Student: How does this 77-residue minibinder sit on its target, a type II toxin-antitoxin system VapC family toxin from Moraxella?

Target: MISLDTNILVRYLTKDDTNILVRYLTKDDTVQYQKVVALFQKLHTDNEQDFISLLVVLEVNWVLAFSYKIPRNEIIHSLLTLLNFPFLTFEQANHLQQTLLYAQNNTFDLSDLLIACKSRSLDNLPVYTFDKKASRAEGFVLL

Starting design: QRNKSEKLEERKEGDIKAVIYYNPNANPKFGQYPIFAFLSKGEEGEGRMLHGLKSLDEARKKVDKAIEELKKIEEAN

Backbone model:
Amino acid sequence: MISLDTNILVRYLTKDDTNILVRYLTKDDTVQYQKVVALFQKLHTDNEQDFISLLVVLEVNWVLAFSYKIPRNEIIHSLLTLLNFPFLTFEQANHLQQTLLYAQNNTFDLSDLLIACKSRSLDNLPVYTFDKKASRAEGFVLL
Amino acid sequence: QRNKSEKLEERKEGDIKAVIYYNPNANPKFGQYPIFAFLSKGEEGEGRMLHGLKSLDEARKKVDKAIEELKKIEEAN
Repeated sequence: MISLDTNILVRYLTKDDTNILVRYLTKDDTVQYQKVVALFQKLHTDNEQDFISLLVVLEVNWVLAFSYKIPRNEIIHSLLTLLNFPFLTFEQANHLQQTLLYAQNNTFDLSDLLIACKSRSLDNLPVYTFDKKASRAEGFVLL
Repeated sequence: QRNKSEKLEERKEGDIKAVIYYNPNANPKFGQYPIFAFLSKGEEGEGRMLHGLKSLDEARKKVDKAIEELKKIEEAN
């Protein structure tokens, strides 16, 4: 048996979760929205959790910002809302919550803040960057 | 460790079922509010979730509205 490469499987799984979250948040496809709600209700009723990686969070941010043109503050609010759903388990949820609260009080690129979130959760700060704006955010150092 | 959500109220009107839950982990300081609800109509039915509700009174009003909307679909058929 040839097993799937771990990276291929992770990208597949994160894409599915991204679609689930995007369909819930935007409601742009009524049928898919209803299927997602049914999944959420089943997870909750069965006392189960769907795991949401930080890669999915990054991808959701990108899709909402660039495909749906949703303002940064509304994306932050949507992510904080999802973080509170009892049937979703987010990778490094406490660090993610702190990062989103920090983001509410600044204008740094949310993708950069999420990169620093992952590094902070692993005690791998600072993140070095050539980006002068990003370097002003907590956790970055200008190279 | 997260505290479990708690069922506050369950309603059934014909083939429409609504369940209202309380999530004790919500922090209003972060724009999180504790009450959410699931609605469904029939077994093939339209699923709907309400979230971000501040109180049971608000939840009841929005559930009432959602039930009326689902009933209008039934009457059209």

Tutor: Every structure and outcome here is computed, not measured. The binder lays its strands across the target's helices. Centrally, binder F38 nestles among target V37, F40, Q41, H44 and F87, while binder M49 and H51 cover a neighbouring patch around target Y24 and F85. Binder Y21 and F36 lean on target H44, and a binder loop carrying N23, F30 and Q32 reaches target L80, N84, Q97 and L101.

Student: How would you classify the binder swaps Q32H and F36N: enhancing, neutral or detrimental?

Tutor: Strongly detrimental to predicted affinity. Originally, Q32 hydrogen-bonds to the backbone of target L80, and F36 rests on target H44 and P86. The candidate cannot be placed reliably, so losing those supports is only a plausible explanation. The starting design remains the current lead.

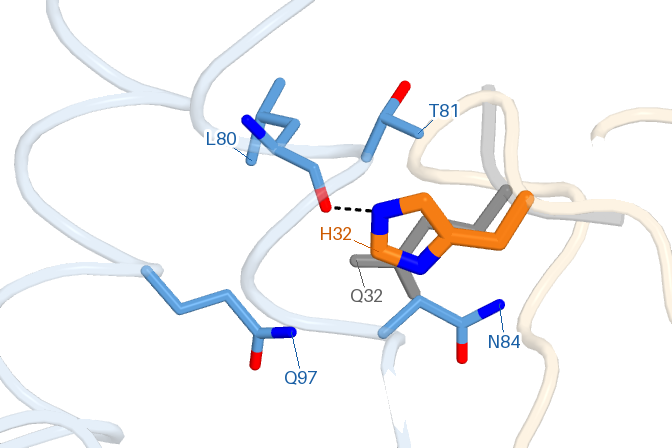
Q32H near target L80, T81, N84 and Q97, with the old side chain gray, the new one orange and target residues blue. In every panel, a dashed line is a polar contact in that particular model; the description keeps to bonds found in a majority of the models.

Student: Is it true that Y21W with G47V would leave binding unaffected?

Tutor: No, predicted binding rises. Either ring at binder position 21 meets target H44. Glycine 47 hardly reaches the target, whereas valine, well suited to a strand, contacts target V37, A38 and Q41 and makes a backbone hydrogen bond to target Q34. Elsewhere, binder N3 replaces S5 in bonding to target H44, and binder M49 loses a backbone bond. The added packing may help, though neither swap is isolated. Both enter the current lead.

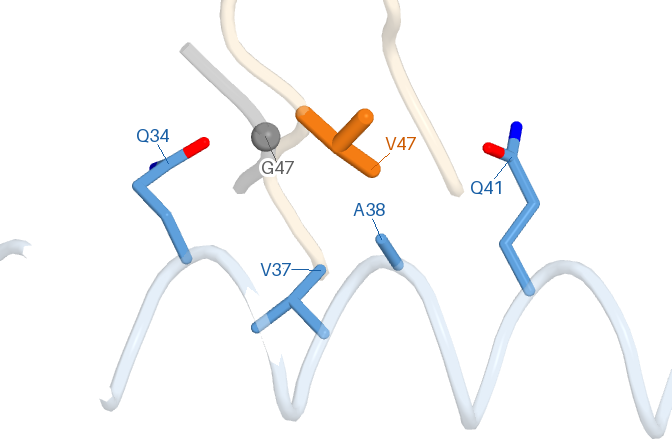
G47V beside target Q34, V37, A38 and Q41.

Student: Does binding survive A26I and Y33A intact?

Tutor: No, it is predicted to weaken. Both original residues only graze target N84. Isoleucine now presses against it and alanine makes no lasting contact, while binder N23 and Q32 lose hydrogen bonds to target N84 and L80, respectively. Greasy bulk or the missing ring may unsettle this polar loop.

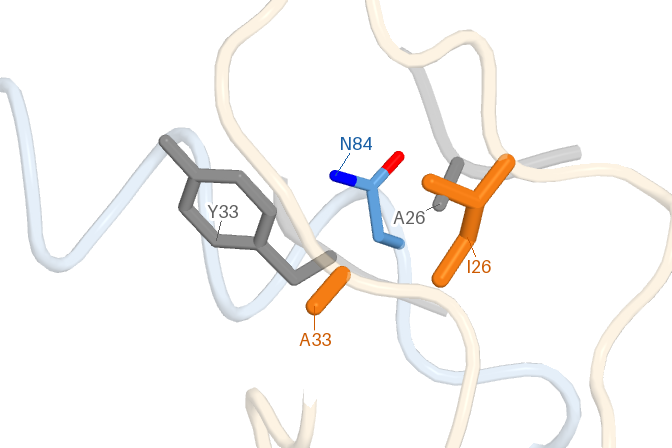
A26I and Y33A beside target N84.

Student: Do F38D and M49V make a better or a worse binder?

Tutor: A far worse one, by prediction. F38 and M49 normally cover a hydrophobic surface including target F40, F85 and F87. No trustworthy pose emerges, but burying a charge and shortening its neighbour would probably suit that surface poorly.

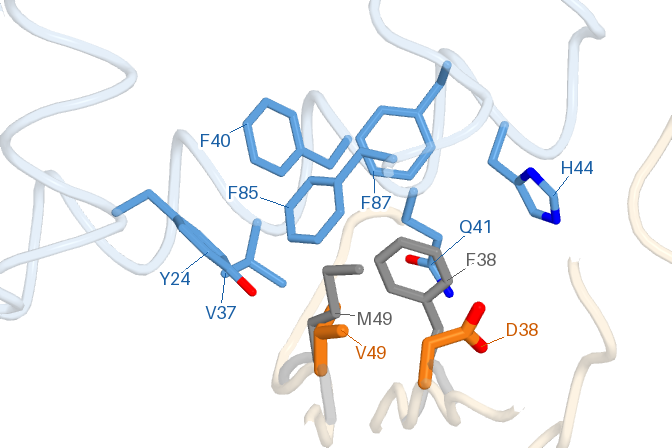
M49V and F38D laid onto the earlier design's pose, with target Y24, V37, F40, Q41, H44, F85 and F87.

Student: Is W21Q with F36Y enhancing, neutral or detrimental?

Tutor: Detrimental, as modelled. Both positions still touch target H44, and tyrosine adds a hydrogen bond to it while binder N3 loses its own. Glutamine may be a poor substitute for a broad ring against histidine, or the new hydroxyl may merely displace another partner.

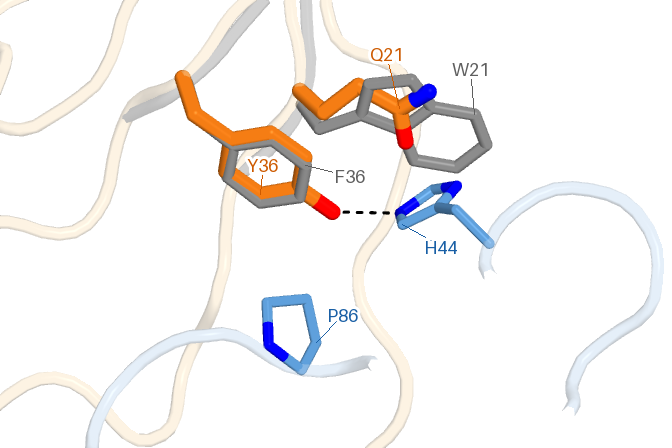
F36Y and W21Q beside target H44 and P86.

Student: Would F30V with F38L leave binding unaffected?

Tutor: No, predicted binding drops sharply. In the current lead, F30 lies against target Q97 and L101, and F38 fills the central site. The candidate has no dependable pose to inspect. Since both replacements are hydrophobic, I infer that size or ring shape matters at one position or both.

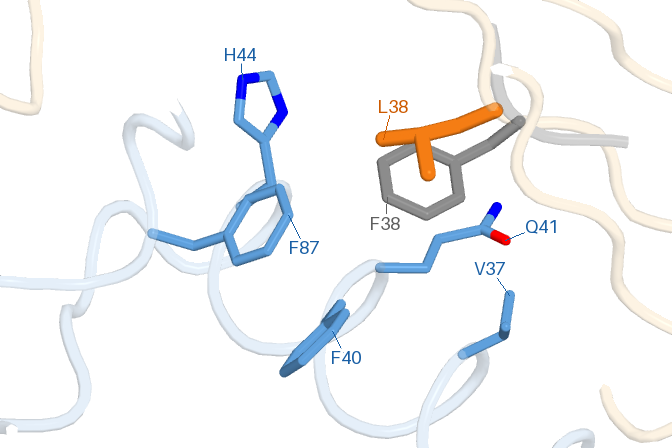
F38L among target V37, F40, Q41, H44 and F87.

Student: Does binding hold up under A26S and I35Y?

Tutor: Yes, and it is predicted to improve. Serine hydrogen-bonds to target N84, which alanine only brushed; a small hydroxyl suits that amide. Binder position 35 has no steady contact before or after. Binder R2 gains bonds to the backbone of target F85 and L88, while binder N3 lets go and binder N23 loses a bond to target N84. Credit cannot be divided, and both swaps join the current lead.

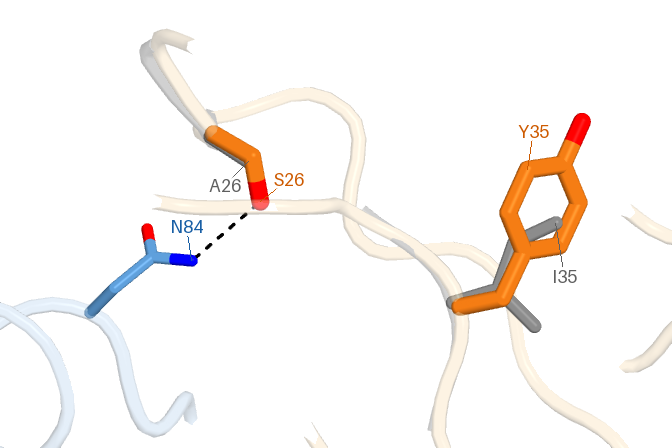
A26S and I35Y with target N84.

Student: Is the binder better or worse with F38W and M49P?

Tutor: Worse, in the prediction. Tryptophan gains a hydrogen bond to target H44 but leaves target V37. Proline keeps target Y24 and V37 but gives up methionine's reach to target F85 and F87. Thinner hydrophobic coverage may be responsible, and proline also tends to disrupt strands.

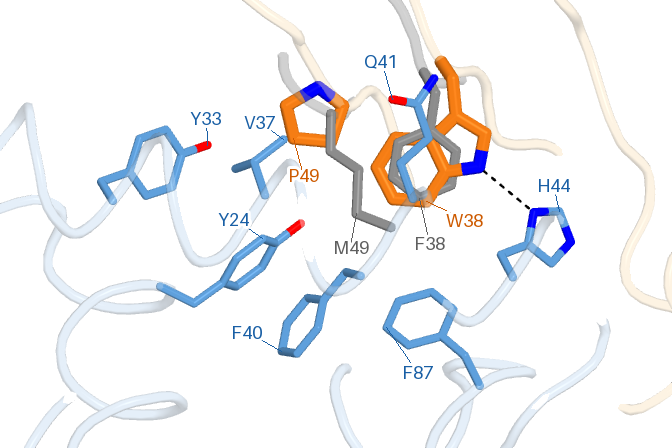
F38W and M49P among target Y24, Y33, V37, F40, Q41, H44 and F87.

Student: How would you classify M49W with H51S?

Tutor: Severely detrimental to computed affinity. Both original residues touch target Y24, histidine with a hydrogen bond, and neither replacement does. Serine bonds to the backbone of target T81 instead, while tryptophan enters the site of binder F38, which loses target V37. Despite its many contacts, the large ring may be crowding its neighbour.

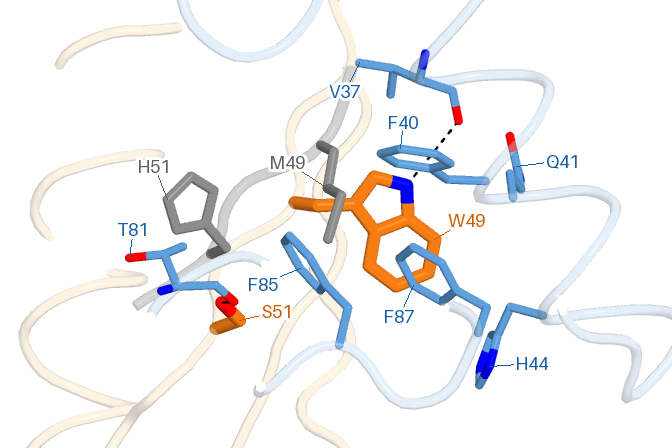
M49W and H51S among target V37, F40, Q41, H44, T81, F85 and F87.

Student: Is binding unchanged by W21Y and S26A?

Tutor: No, it is expected to drop. Tyrosine still meets target H44, but alanine cannot make serine's hydrogen bond to target N84, and binder R2 loses its bonds to the target backbone. This candidate undoes one swap from each earlier gain, suggesting that at least one of W21 and S26 contributes.

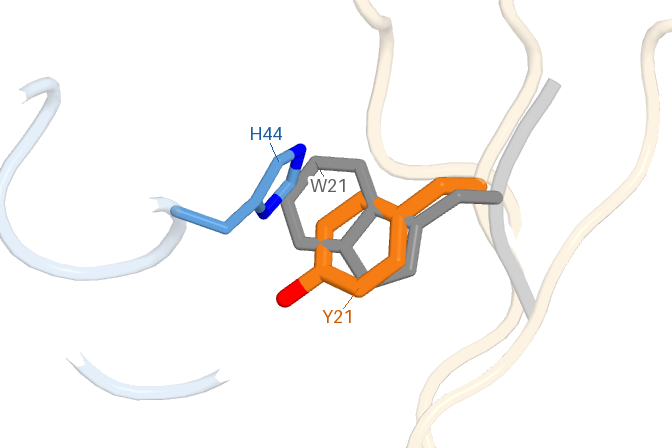
W21Y beside target H44.

Student: Does binding survive F30Y and Q32R intact?

Tutor: No, modelled binding weakens greatly. Tyrosine keeps target L101 but loses target Q97. Arginine stays against target N84 without glutamine's bond to the backbone of target L80. Binder F38, M49 and H51 also shed contacts, so a poor fit in this loop may disturb the wider interface.

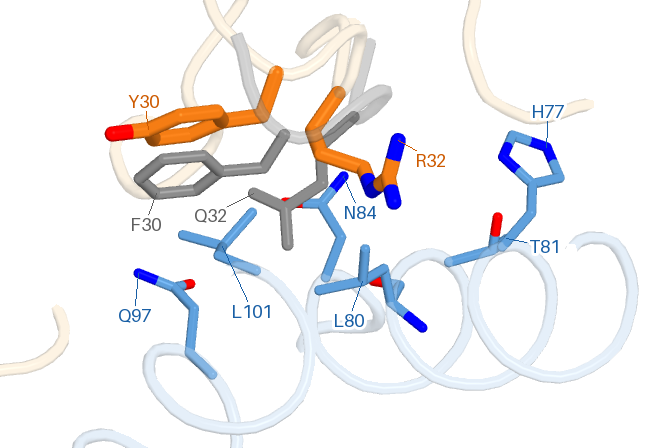
Q32R and F30Y near target H77, L80, T81, N84, Q97 and L101.

Student: Do S40T and E46Y yield a better or a worse binder?

Tutor: A worse one, as computed. Threonine skims target Q41 just as serine does, and tyrosine rests on target Q34 just as glutamate does. The contacts do not explain the decline.

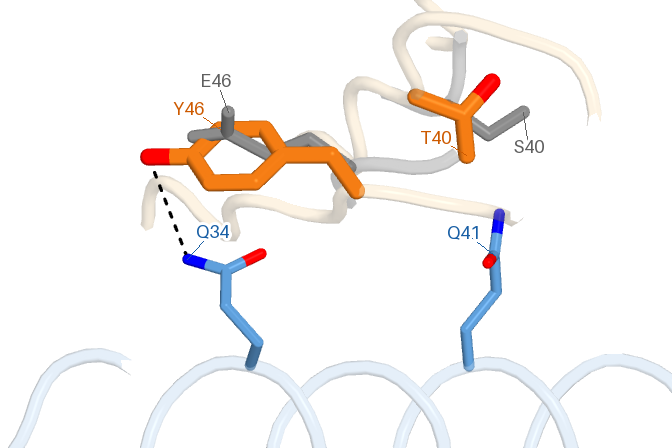
E46Y and S40T beside target Q34 and Q41.

Student: Is S40N with G52N enhancing, neutral or detrimental?

Tutor: Enhancing, by prediction. Binder N40 hydrogen-bonds to target Q41, which serine scarcely reached, and binder N52 settles against target T81, where glycine had no stable contact. Asparagine seems to offer suitable reach and polarity for these polar neighbours. Either swap could be responsible, and both pass into the current lead.

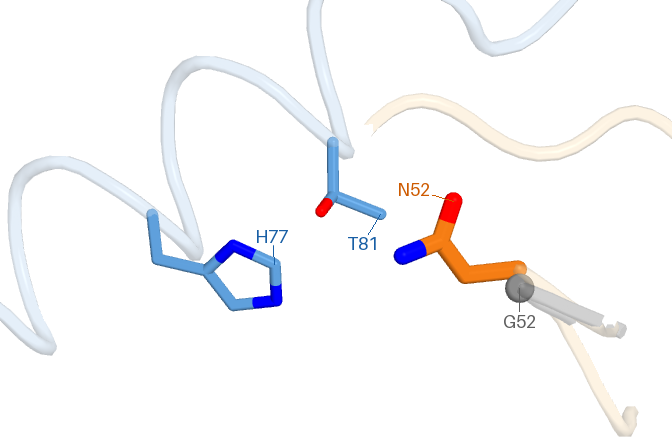
G52N near target H77 and T81.

Student: Would D15N and Y22F leave binding unaffected?

Tutor: Yes, essentially unaffected in the model. Neither position engages the target before or after, which probably explains why removing a charge and a hydroxyl matters little. The current lead stands.

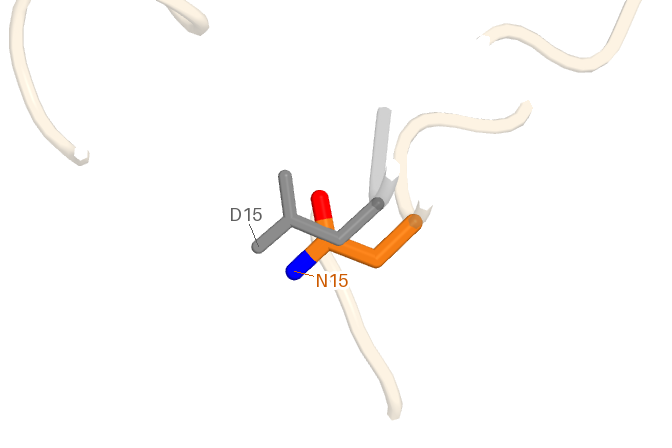
D15N, with no target residue close enough to draw.

Student: Does binding withstand K12I and F30Y?

Tutor: Yes, predicted binding stays intact, and neither swap is kept. Binder position 12 remains off the interface, and tyrosine preserves phenylalanine's contacts with target Q97 and L101, although binder E46 slips from target Q34. This points toward Q32R, or its pairing with F30Y, as the cause of that earlier large drop.

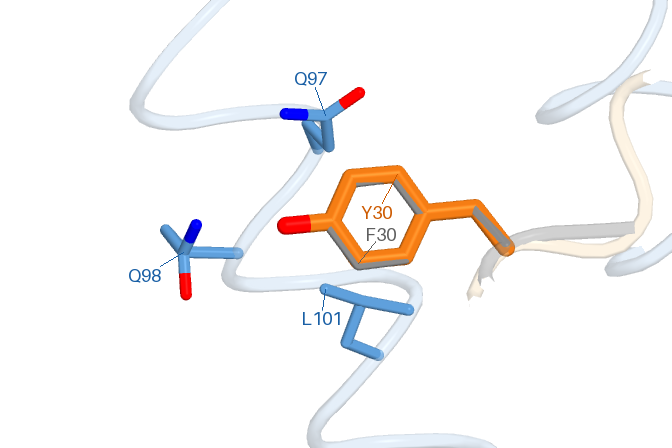
F30Y beside target Q97, Q98 and L101.

Student: Is the binder better or worse with F30Y and D64S?

Tutor: Neither; its computed binding stays comparable. The ring again covers target Q97 and L101, and position 64, in the binder's helix, makes no steady contact either way. Binder R2 releases the target backbone as binder N3 takes up target H44 and P86, so the binder's N-terminus seems to have alternative arrangements.

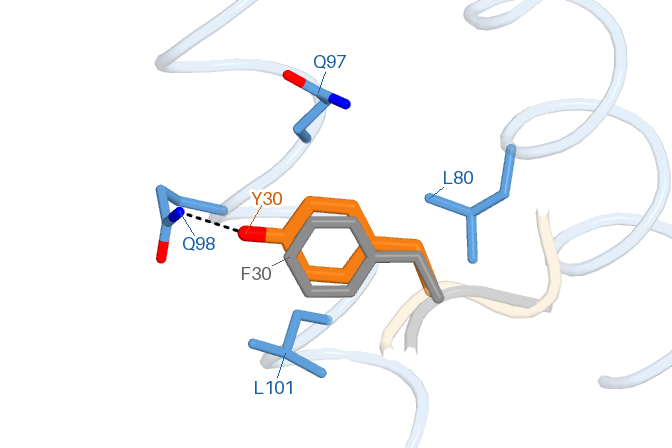
F30Y near target L80, Q97, Q98 and L101.

Student: How would you classify Y22F with K29E?

Tutor: Neutral for predicted affinity. Neither the strand position nor the loop position holds on to the target in either form, so even a charge reversal appears tolerable there.

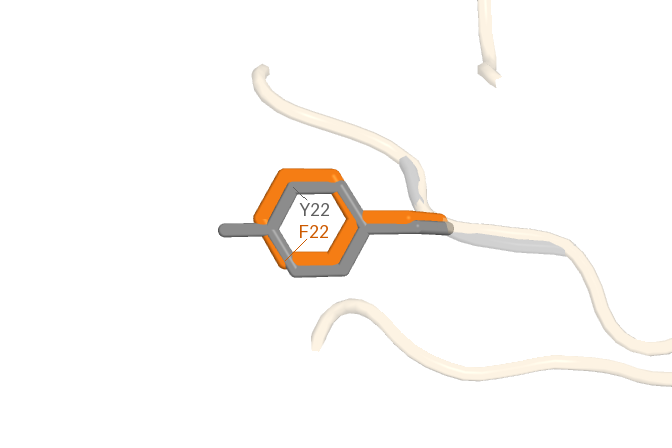
Y22F, with no target residue near enough to show.

Student: Is it true that K4P with F30Y would leave binding unchanged?

Tutor: Yes, it is expected to stay about the same. Proline gives up only lysine's glancing touch on target N47, and tyrosine retains the packing against target Q97 and L101. Its hydroxyl brings no evident benefit, and the current lead stays.

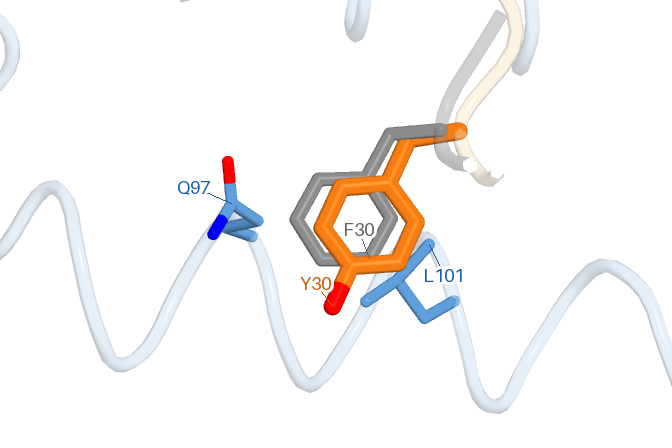
F30Y beside target Q97 and L101.

Student: Does binding survive N23M and M49F intact?

Tutor: No, it weakens in the prediction. Binder M23 trades asparagine's bond to the backbone of target N84 for packing along target N84, F85 and P86. Binder F49 adds target F40 but lacks the backbone bond to target Y33 that M49 makes in the current lead. Binder F38 loses target V37, and binder R2 loses its backbone partners. Extra hydrophobic contact apparently fails to repay those losses.

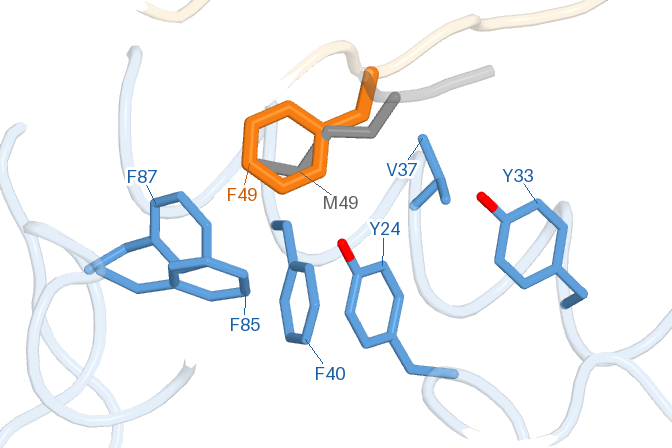
M49F among target Y24, Y33, V37, F40, F85 and F87.

Student: Which design comes out best overall?

Tutor: The one carrying Y21W, A26S, I35Y, S40N, G47V and G52N. Its predicted binding is far better than the starting design's, and its interface is modelled with confidence.

Final design: QRNKSEKLEERKEGDIKAVIWYNPNSNPKFGQYPYFAFLNKGEEGEVRMLHNLKSLDEARKKVDKAIEELKKIEEAN

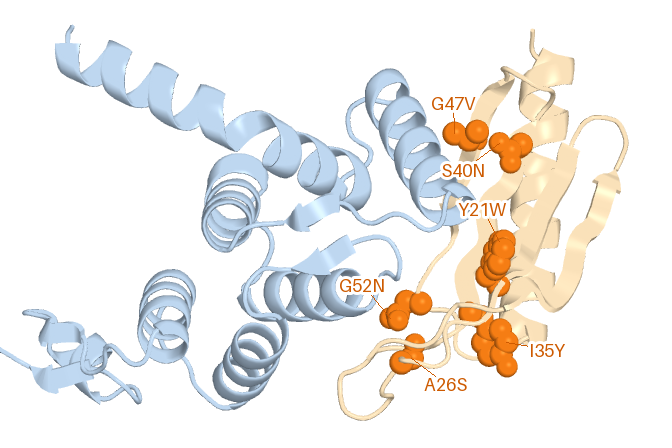
The whole final complex, with the target pale blue, the binder pale orange and side chains that differ from the start as orange spheres.

Student: So what does this target want from a binder?

Tutor: The swaps come in pairs, so single-position preferences are inferences. The predictions favor a closely fitted hydrophobic centre: phenylalanine at binder position 38, flexible methionine at 49, and histidine at 51 to hydrogen-bond with target Y24. Around it they favor rings at binder positions 21 and 36 against target H44, valine at 47 against target V37 and A38, and phenylalanine or tyrosine at 30 against target L101.

At the rim, they favor modest polar side chains: binder N23, S26 and Q32 around target N84 and L80, binder N40 at target Q41, and binder N52 at target T81. They disfavor candidates that shrink, enlarge or add charge to the central pair, put proline at binder position 49, or trade the loops' hydrogen bonds for bulk, even when new contacts appear.